Fitting a nanobody to a plasmid stabilization protein

A site that mixes hydrocarbon with charge poses two problems at once. A binder must cover the nonpolar side chains closely enough to exclude water, while leaving each charged group either solvated or suitably paired. The target here, a plasmid stabilization protein from the Rhizobium/Agrobacterium group, presents such a surface across its helices and strands. The binder is a nanobody of 124 residues. All structures are models, and each gain, loss or retention of binding is computed rather than measured.

Target sequence: MKLRFTPDAVRDLEELRDWLMPRSPSGHRHVVSAIRAALLRIQDQPQSGRPTARPDIREAIEPRYGFILPYTVRGNVLWVLRVYNARRHPLIWTDDSFG

Starting nanobody: DVQLVESGGGLVQPGGSLRLSCAASGFTFEFYIMGWFRQAPGKEREFIGAIRPVTDDTYYAVSEKGRFTISRDNSKNTLYLQMNSLRPEDTAVYYCAANRGYGDPDFPENYDYWGQGTLVTVSS

A model of the two together, with the target as the first chain:
Amino acid sequence: MKLRFTPDAVRDLEELRDWLMPRSPSGHRHVVSAIRAALLRIQDQPQSGRPTARPDIREAIEPRYGFILPYTVRGNVLWVLRVYNARRHPLIWTDDSFG
Amino acid sequence: DVQLVESGGGLVQPGGSLRLSCAASGFTFEFYIMGWFRQAPGKEREFIGAIRPVTDDTYYAVSEKGRFTISRDNSKNTLYLQMNSLRPEDTAVYYCAANRGYGDPDFPENYDYWGQGTLVTVSS
């Protein structure tokens, strides 16, 4: 299954990088790795995300940093619609516990 | 600021092999579609292939399938093109490019960032 990002999801990822990279390059690497792992899980099992009010949209939960990844499947393509944090920026994103 | 720098071009004999590199900076490399293009003198820029974000699934132009291999190393922010069984028709300037992930990979207008290119010459 192909994995693609909408323009909104790309902007979300760019905004995350713009905010986090100057504050904690290592925190950014860890957040990227966690988001990637969540995306690989839903690509492997597209039905594993939780349902939403929209029947065609499910959400992957990235549990370490609290990212929410709404997605939809159209044909052989998994579309990542957004990448956002319901709480705000990750809890441990300074240059401390990640390296 | 985004930078893409190709290297590894040069003169090679027909039937030879060459590995091109593209060093990337200024963006989250592993979330972009990365593509290779080439342009021979007097011809339009031609799509070679691309590698998708996250999954690293590769997609090649039909004519190049089997001779060329695209890969990347996310720890080094480097894209690669391995070219085997080179022919004089492969002589061109080779470009790497970055697509933000929402455009089809085979259209050059969907790529936001481009390298300066590296020349590959295949001749005896």

Each variant is made from, and compared with, the best design so far, called the parent. Edits are always in the nanobody, whose binding loops are CDR1, CDR2 and CDR3. Residues of the target are identified as such.

Variant 1. Editing glycine 26 to phenylalanine and phenylalanine 31 to valine is predicted to be strongly deleterious. In the parent's CDR1, Phe31 lies against a hydrophobic cluster of target Phe5, Leu13, Val32 and Ile35, while Gly26 only grazes target Arg17. The variant cannot be placed reliably on the target, so its contacts are unknown. Valine is probably too short to fill the space of the ring, although new bulk at position 26 may also contribute. The starting design remains the parent.

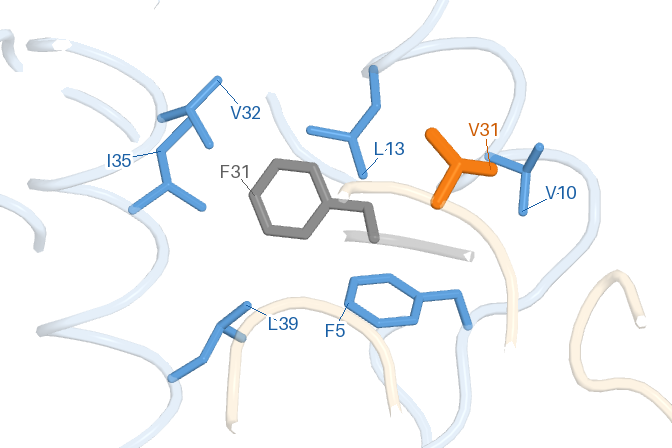
Phenylalanine 31 to valine, with the old side chain gray, the new one orange, and target residues including Phe5, Leu13, Val32 and Ile35 blue. Dashes in these pictures mark polar contacts in a single prediction; the text counts only contacts that most of the models share.

Variant 2. Aspartate 57 to valine, together with tyrosine 102 to tryptophan, is computed to be unfavorable. Asp57 in CDR2 has no lasting contact with the target. Tyr102 in CDR3 rests on target Thr6, Pro7 and Val10, and its backbone hydrogen bonds to target Arg4. The larger indole may fit this surface poorly, but the variant yields no dependable binding geometry in which to check. Neither edit is kept.

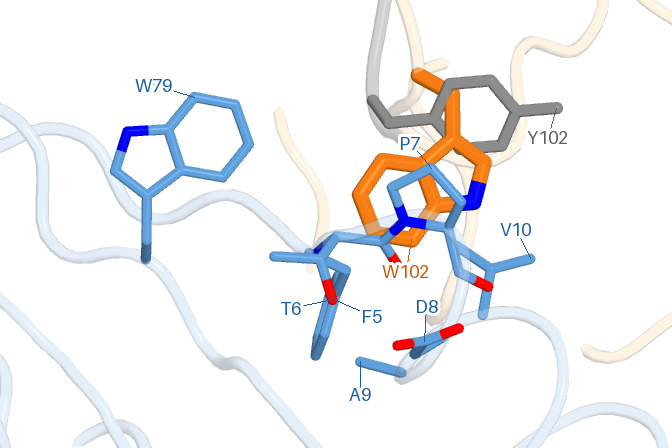
Tyrosine 102 to tryptophan, laid onto the parent's pose beside target Thr6, Pro7 and Val10.

Variant 3. Two CDR1 edits, phenylalanine 27 to arginine and glutamate 30 to arginine, are predicted to be deleterious. The parent's Phe27 brushes target Arg17, and Glu30 leans on target Val32. The variant's position is uncertain, but adding positive charge near target Arg17 and Arg29 plausibly causes repulsion. Removing Phe27 could also unsettle the loop itself. The parent stands.

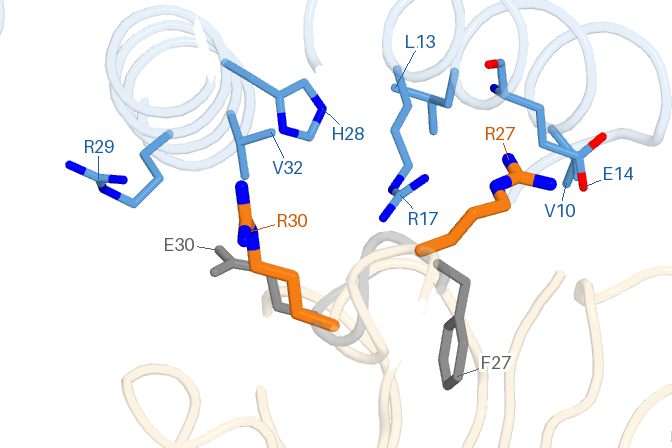
Phenylalanine 27 and glutamate 30 each to arginine, overlaid on the parent's pose near target Arg17, Arg29 and Val32.

Variant 4. With arginine 100 to glycine and aspartate 104 to isoleucine, the result is computed to be highly unfavorable. In the parent, Arg100 covers target Val10 and forms a salt bridge with target Glu14, while Asp104 just reaches target Arg4. No convincing complex emerges for the variant. Glycine offers no side chain and loosens the backbone, and isoleucine removes an acid near a basic residue, so either edit could be responsible. Both are dropped.

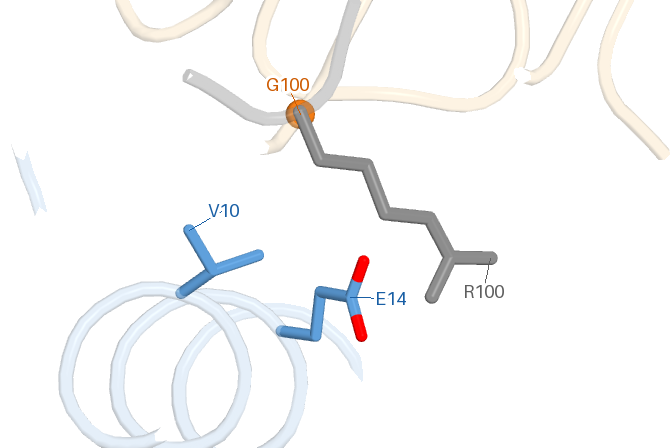
Arginine 100 to glycine, superimposed on the parent's pose with target Val10 and Glu14.

Variant 5. Changing threonine 28 to tryptophan and phenylalanine 31 to methionine is predicted to be deleterious. Both original residues touch target Val32, and the variant has no trustworthy placement. Methionine is hydrophobic, but its flexible chain may be a poor substitute for a flat ring, and tryptophan may crowd the target helix. As in variant 1, the companion edit prevents a firm verdict on Phe31. The parent is retained.

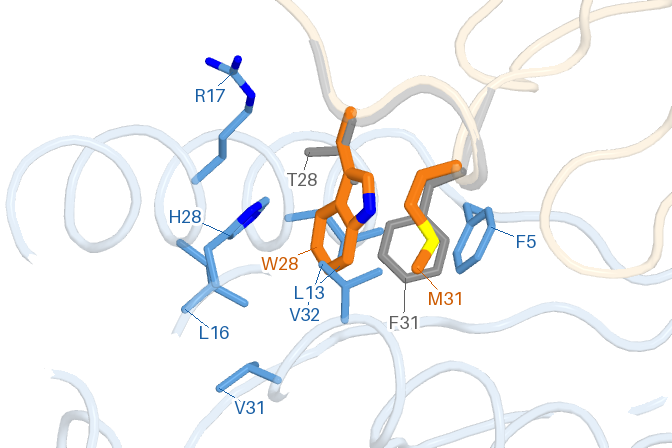
Threonine 28 to tryptophan and phenylalanine 31 to methionine, laid onto the parent's pose near target Phe5, Leu13, His28 and Val32.

Variant 6. The single edit arginine 52 to glutamate is predicted to be strongly beneficial. Arg52 in CDR2 presses against target Lys2, holding two positive charges close together. Glu52 instead forms a salt bridge with target Arg4, against which the nanobody's Ile33 now also settles. Replacing repulsion with attraction at this basic strand is the likely explanation, and the predicted gain comes even though Arg100 loses its salt bridge to target Glu14. This variant becomes the parent.

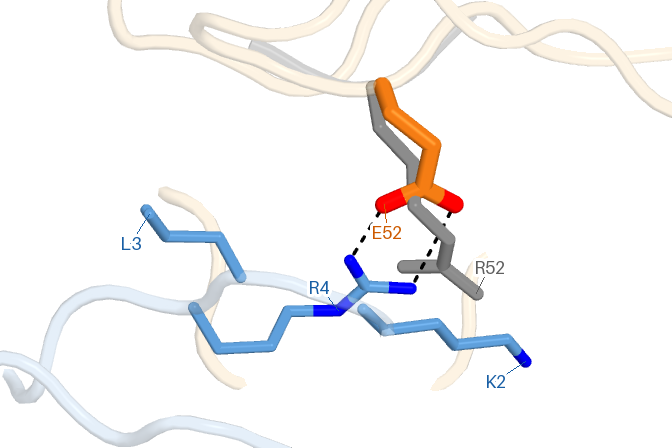
Arginine 52 to glutamate beside target Lys2, Leu3 and Arg4.

Variant 7. Glycine 26 to leucine, paired with arginine 100 to threonine, is computed to be very unfavorable. Gly26 skims target Glu14 and Arg17, whereas Leu26 holds no persistent contact. Thr100 keeps only a glancing touch on target Phe5 and Val10, where Arg100 lies firmly on the valine. Looser packing may matter, or CDR1 may need a backbone shape that glycine adopts more easily than leucine. The edits are discarded.

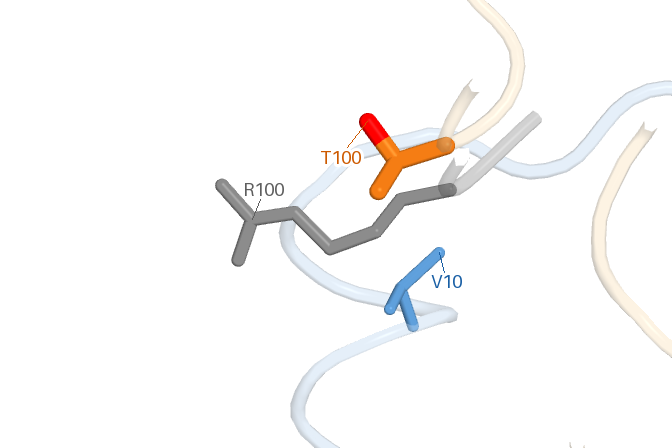
Arginine 100 to threonine next to target Val10.

Variant 8. Editing glycine 101 to alanine and tyrosine 102 to threonine is computed to be highly favorable. In this parent, Gly101 sits loosely by target Arg4, Phe5 and Trp79. Ala101 packs against target Phe5 and makes a backbone-to-backbone hydrogen bond with it. Thr102 retains only light contact where tyrosine covered target Pro7, Val10 and Trp79. Elsewhere, Phe31 reaches target Leu39 and the Gly103 backbone bonds to target Arg4, though Val54 leaves target Phe5. Together the edits appear to seat CDR3 better along the strand, and both are carried forward.

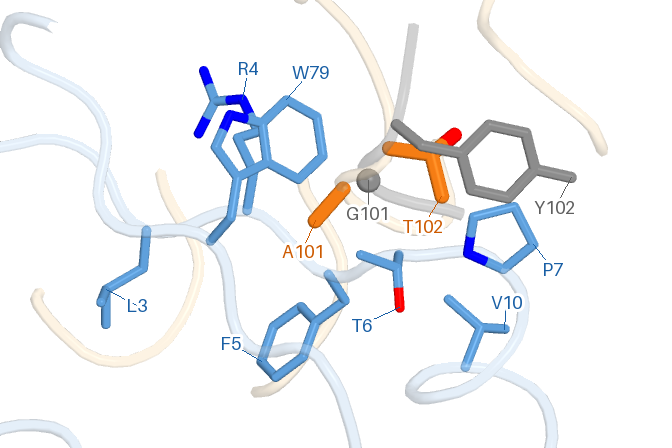
Glycine 101 to alanine and tyrosine 102 to threonine among target Arg4, Phe5, Pro7, Val10 and Trp79.

Variant 9. The combination of arginine 100 to threonine and glycine 103 to glutamate is predicted to be neutral. Here Thr100 preserves the packing on target Val10, which suggests that threonine is not inherently unsuitable at this position. Glu103 loses the backbone hydrogen bond to target Arg4, but Asp104 gains a salt bridge to that residue and Thr102 settles onto target Pro7. These exchanges seem to cancel, and the parent is unchanged.

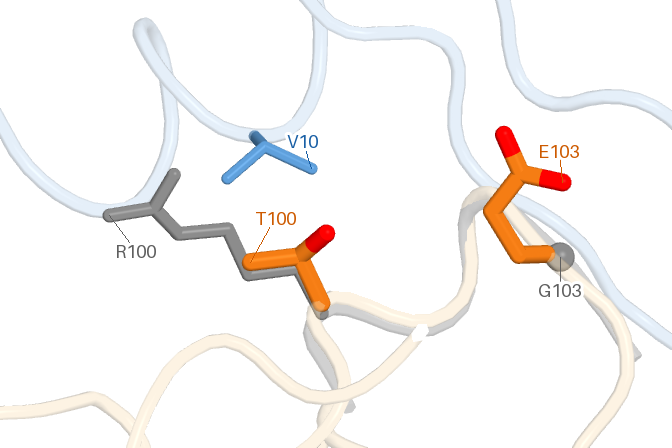
Arginine 100 to threonine and glycine 103 to glutamate, shown with target Val10.

Variant 10. Proline 53 to methionine, in CDR2, is predicted to be neutral. Pro53 makes only faint contact with target Leu3 and Arg4, whereas the Met53 backbone hydrogen bonds to target Arg36. Salt bridges appear from Asp56 to target Arg36 and from Asp104 to target Lys2. Against that, target Arg36 comes near the like charge of the nanobody's Arg72 and parts from Phe31, while Val54 loses target Leu3 and Leu40. New polar contacts apparently do no more than offset these costs, so Pro53 stays.

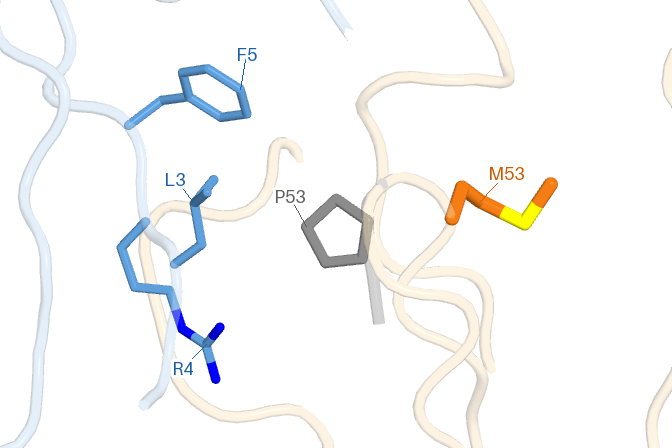
Proline 53 to methionine alongside target Leu3, Arg4 and Phe5.

Variant 11. Glutamate 30 to aspartate with proline 105 to glycine is computed to be favorable. Asp30 keeps the contact with target Val32, and Gly105 gives up a marginal one with target Arg4. The clearer changes lie elsewhere: Asp104 forms salt bridges with both target Lys2 and Arg4, and Val54 meets target Arg36, while Gly103 loses its backbone bond to target Arg4. Removing the rigid proline may let the neighboring acid turn toward the basic pair, although the edits are not tested separately. Both enter the new parent.

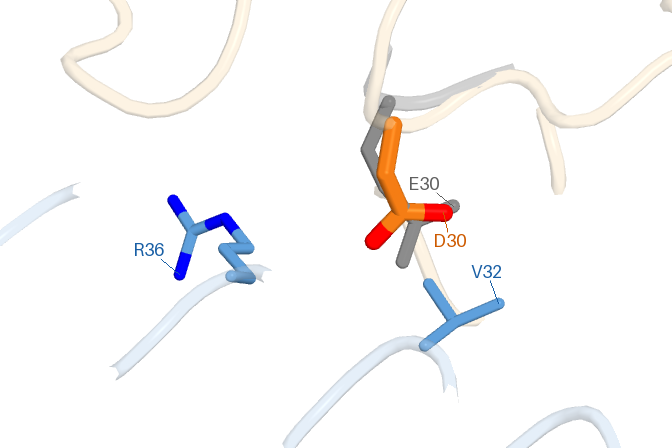
Glutamate 30 to aspartate near target Val32 and Arg36.

Variant 12. Changing aspartate 30 to proline and alanine 101 to leucine is predicted to be severely deleterious. Pro30 still touches target Val32. Leu101 lies against target Arg4 and Phe5 but lacks alanine's backbone hydrogen bond to the latter, and Val54 trades packing on target Arg36 for target Phe5. The larger side chain probably holds the two backbones apart, and proline may also strain CDR1. Neither edit is adopted.

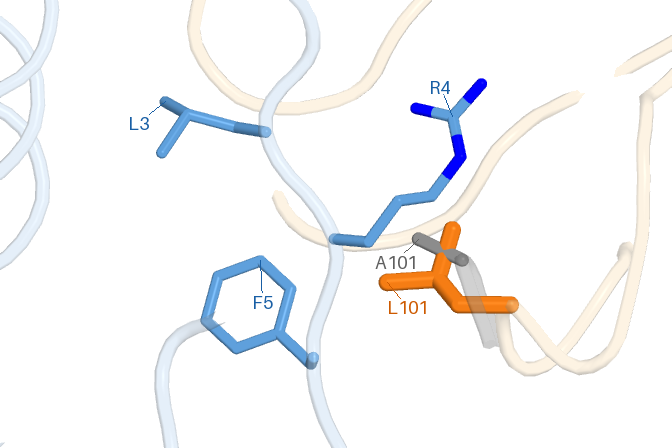
Alanine 101 to leucine with target Leu3, Arg4 and Phe5.

Variant 13. A design with proline 53 to isoleucine and aspartate 104 to tryptophan is computed to be strongly unfavorable. The parent's Pro53 only brushes target Leu3 and Phe5, but Asp104 pairs with target Lys2 and Arg4. The modelled complex is too uncertain to inspect. Tryptophan cannot form those salt bridges, which is one likely cost, and a branched residue at position 53 may add another. The parent is kept.

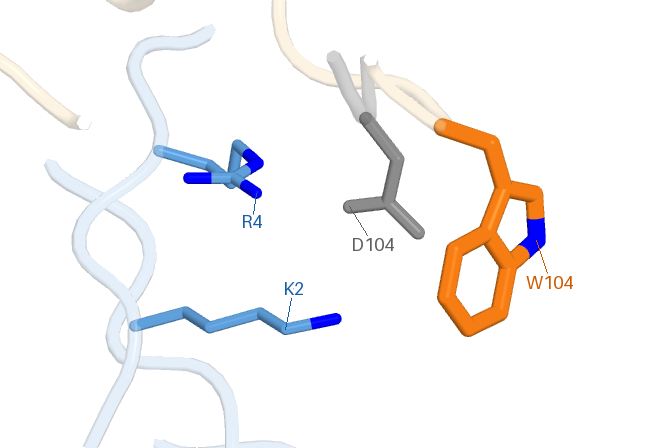
Aspartate 104 to tryptophan, overlaid on the parent's pose by target Lys2 and Arg4.

Variant 14. Threonine 55 to asparagine and arginine 100 to proline are together predicted to be beneficial. The contacts do not explain why: position 55 still rests on target Gln43 and position 100 on target Val10. Proline might hold CDR3 nearer its bound shape, and losing a positive charge might suit this basic site, but Asn55 could contribute too. The variant takes over as parent.

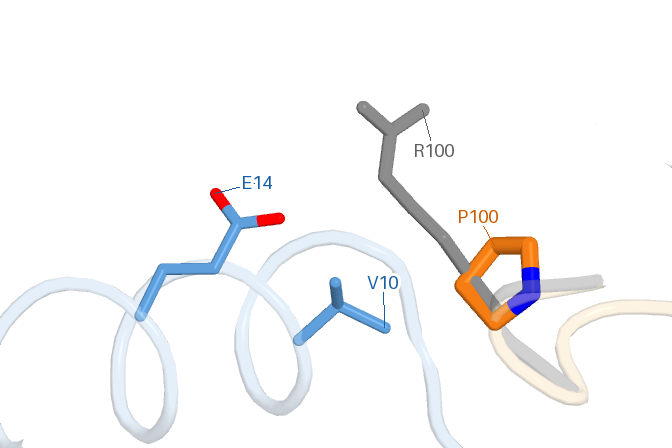
Arginine 100 to proline beside target Val10 and Glu14.

Variant 15. Editing glycine 26 to aspartate and aspartate 104 to tryptophan is computed to be unfavorable. Asp26 gains a salt bridge to target Arg17, while Trp104 merely grazes target Arg4 and Val77, forfeiting the bridges to target Lys2 and Arg4. Pro53 also gains packing on target Phe5, and the Gly103 backbone bonds to target Arg4. These additions apparently cannot replace the acid at position 104, though losing Gly26 may carry its own cost. Both edits are set aside.

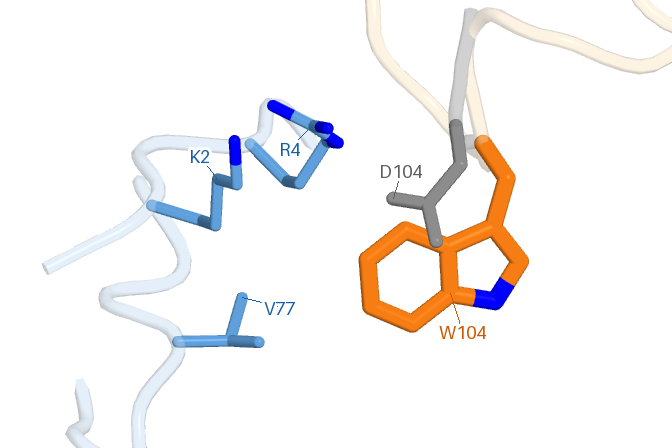
Aspartate 104 to tryptophan near target Lys2, Arg4 and Val77.

Variant 16. Proline 100 to arginine with alanine 101 to glycine, which restores two starting residues, is predicted to be deleterious. Arg100 still covers target Val10, and Gly101 keeps the backbone hydrogen bond to target Phe5. What disappears is alanine's packing against that phenylalanine. Both edits also increase backbone freedom, so a less ordered CDR3 may share the blame. Pro100 and Ala101 remain.

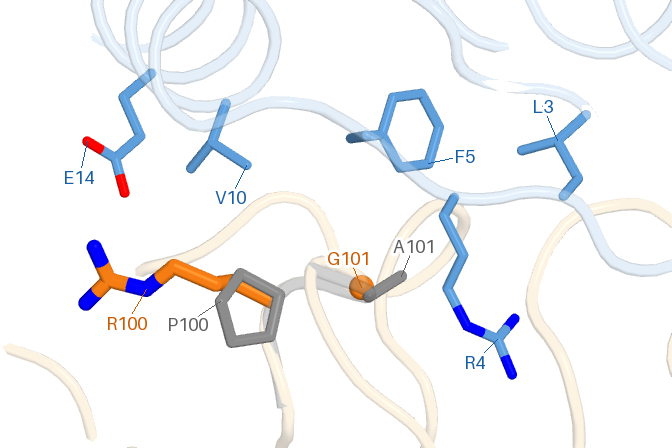
Proline 100 to arginine and alanine 101 to glycine, with target Arg4, Phe5, Val10 and Glu14.

Variant 17. The pairing of valine 54 to tryptophan and glycine 103 to arginine is computed to be unfavorable. Val54 nestles among target Leu3, Leu39 and Leu40, with a backbone hydrogen bond to target Arg36. Trp54 spreads over target Leu3, Phe5, Arg36, Leu39 and Gln43 and hydrogen bonds to the target Leu3 backbone, but leaves target Leu40. The backbone bond to target Arg36 passes to Pro53, Thr28 gains target His28, and Asn55 loses target Gln43. Arg103, like glycine, scarcely touches target Arg4, yet brings a positive charge near it. Repulsion or an awkward fit of the indole may outweigh the broader contact, and the parent stands.

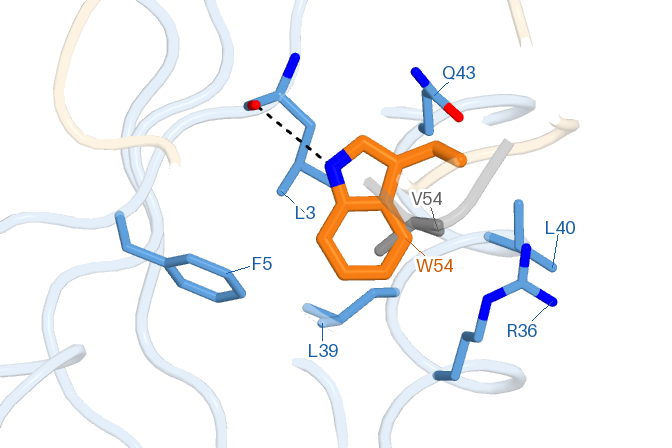
Valine 54 to tryptophan among target Leu3, Phe5, Arg36, Leu39, Leu40 and Gln43.

The best design overall is variant 14, which is predicted to bind far better than the start and has a confidently modelled interface. It carries Asp30, Glu52, Asn55, Pro100, Ala101, Thr102 and Gly105.

Final nanobody: DVQLVESGGGLVQPGGSLRLSCAASGFTFDFYIMGWFRQAPGKEREFIGAIEPVNDDTYYAVSEKGRFTISRDNSKNTLYLQMNSLRPEDTAVYYCAANPATGDGDFPENYDYWGQGTLVTVSS

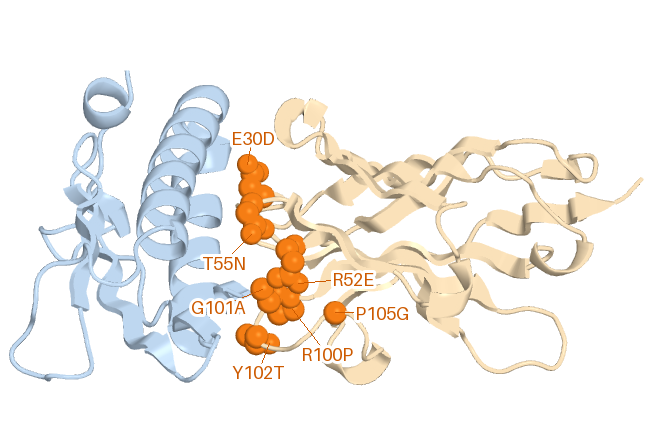
The final complex, with the target pale blue, the nanobody pale orange, and side chains that differ from the start as orange spheres.

Against this target, the predictions favor acidic side chains facing the basic strand. Glu52 pairs with target Arg4 and is the only gain traced to a single edit. Asp104 bridges target Lys2 and Arg4, and Asp56 adds a bridge to target Arg36 on the adjoining helix. The favored hydrophobic core keeps its original residues: an aromatic Phe31 against target Phe5, Leu13, Val32, Ile35 and Leu39, and a compact Val54 against target Leu3, Leu39 and Leu40. Small polar residues border it, with Thr28 and Asp30 on target Val32 and Asn55 on target Gln43.

In CDR3, the predictions favor modest side chains that allow a close approach: Pro100 on target Val10, Ala101 packed against and backbone-bonded to target Phe5, Thr102 on target Pro7, and glycine after Asp104. They argue against positive charge near the target's basic residues, bulky side chains at positions 54, 101 and 104, and replacing Phe31 or Gly26. Most of these cautions rest on paired edits, so they mark likely risks rather than separately established effects.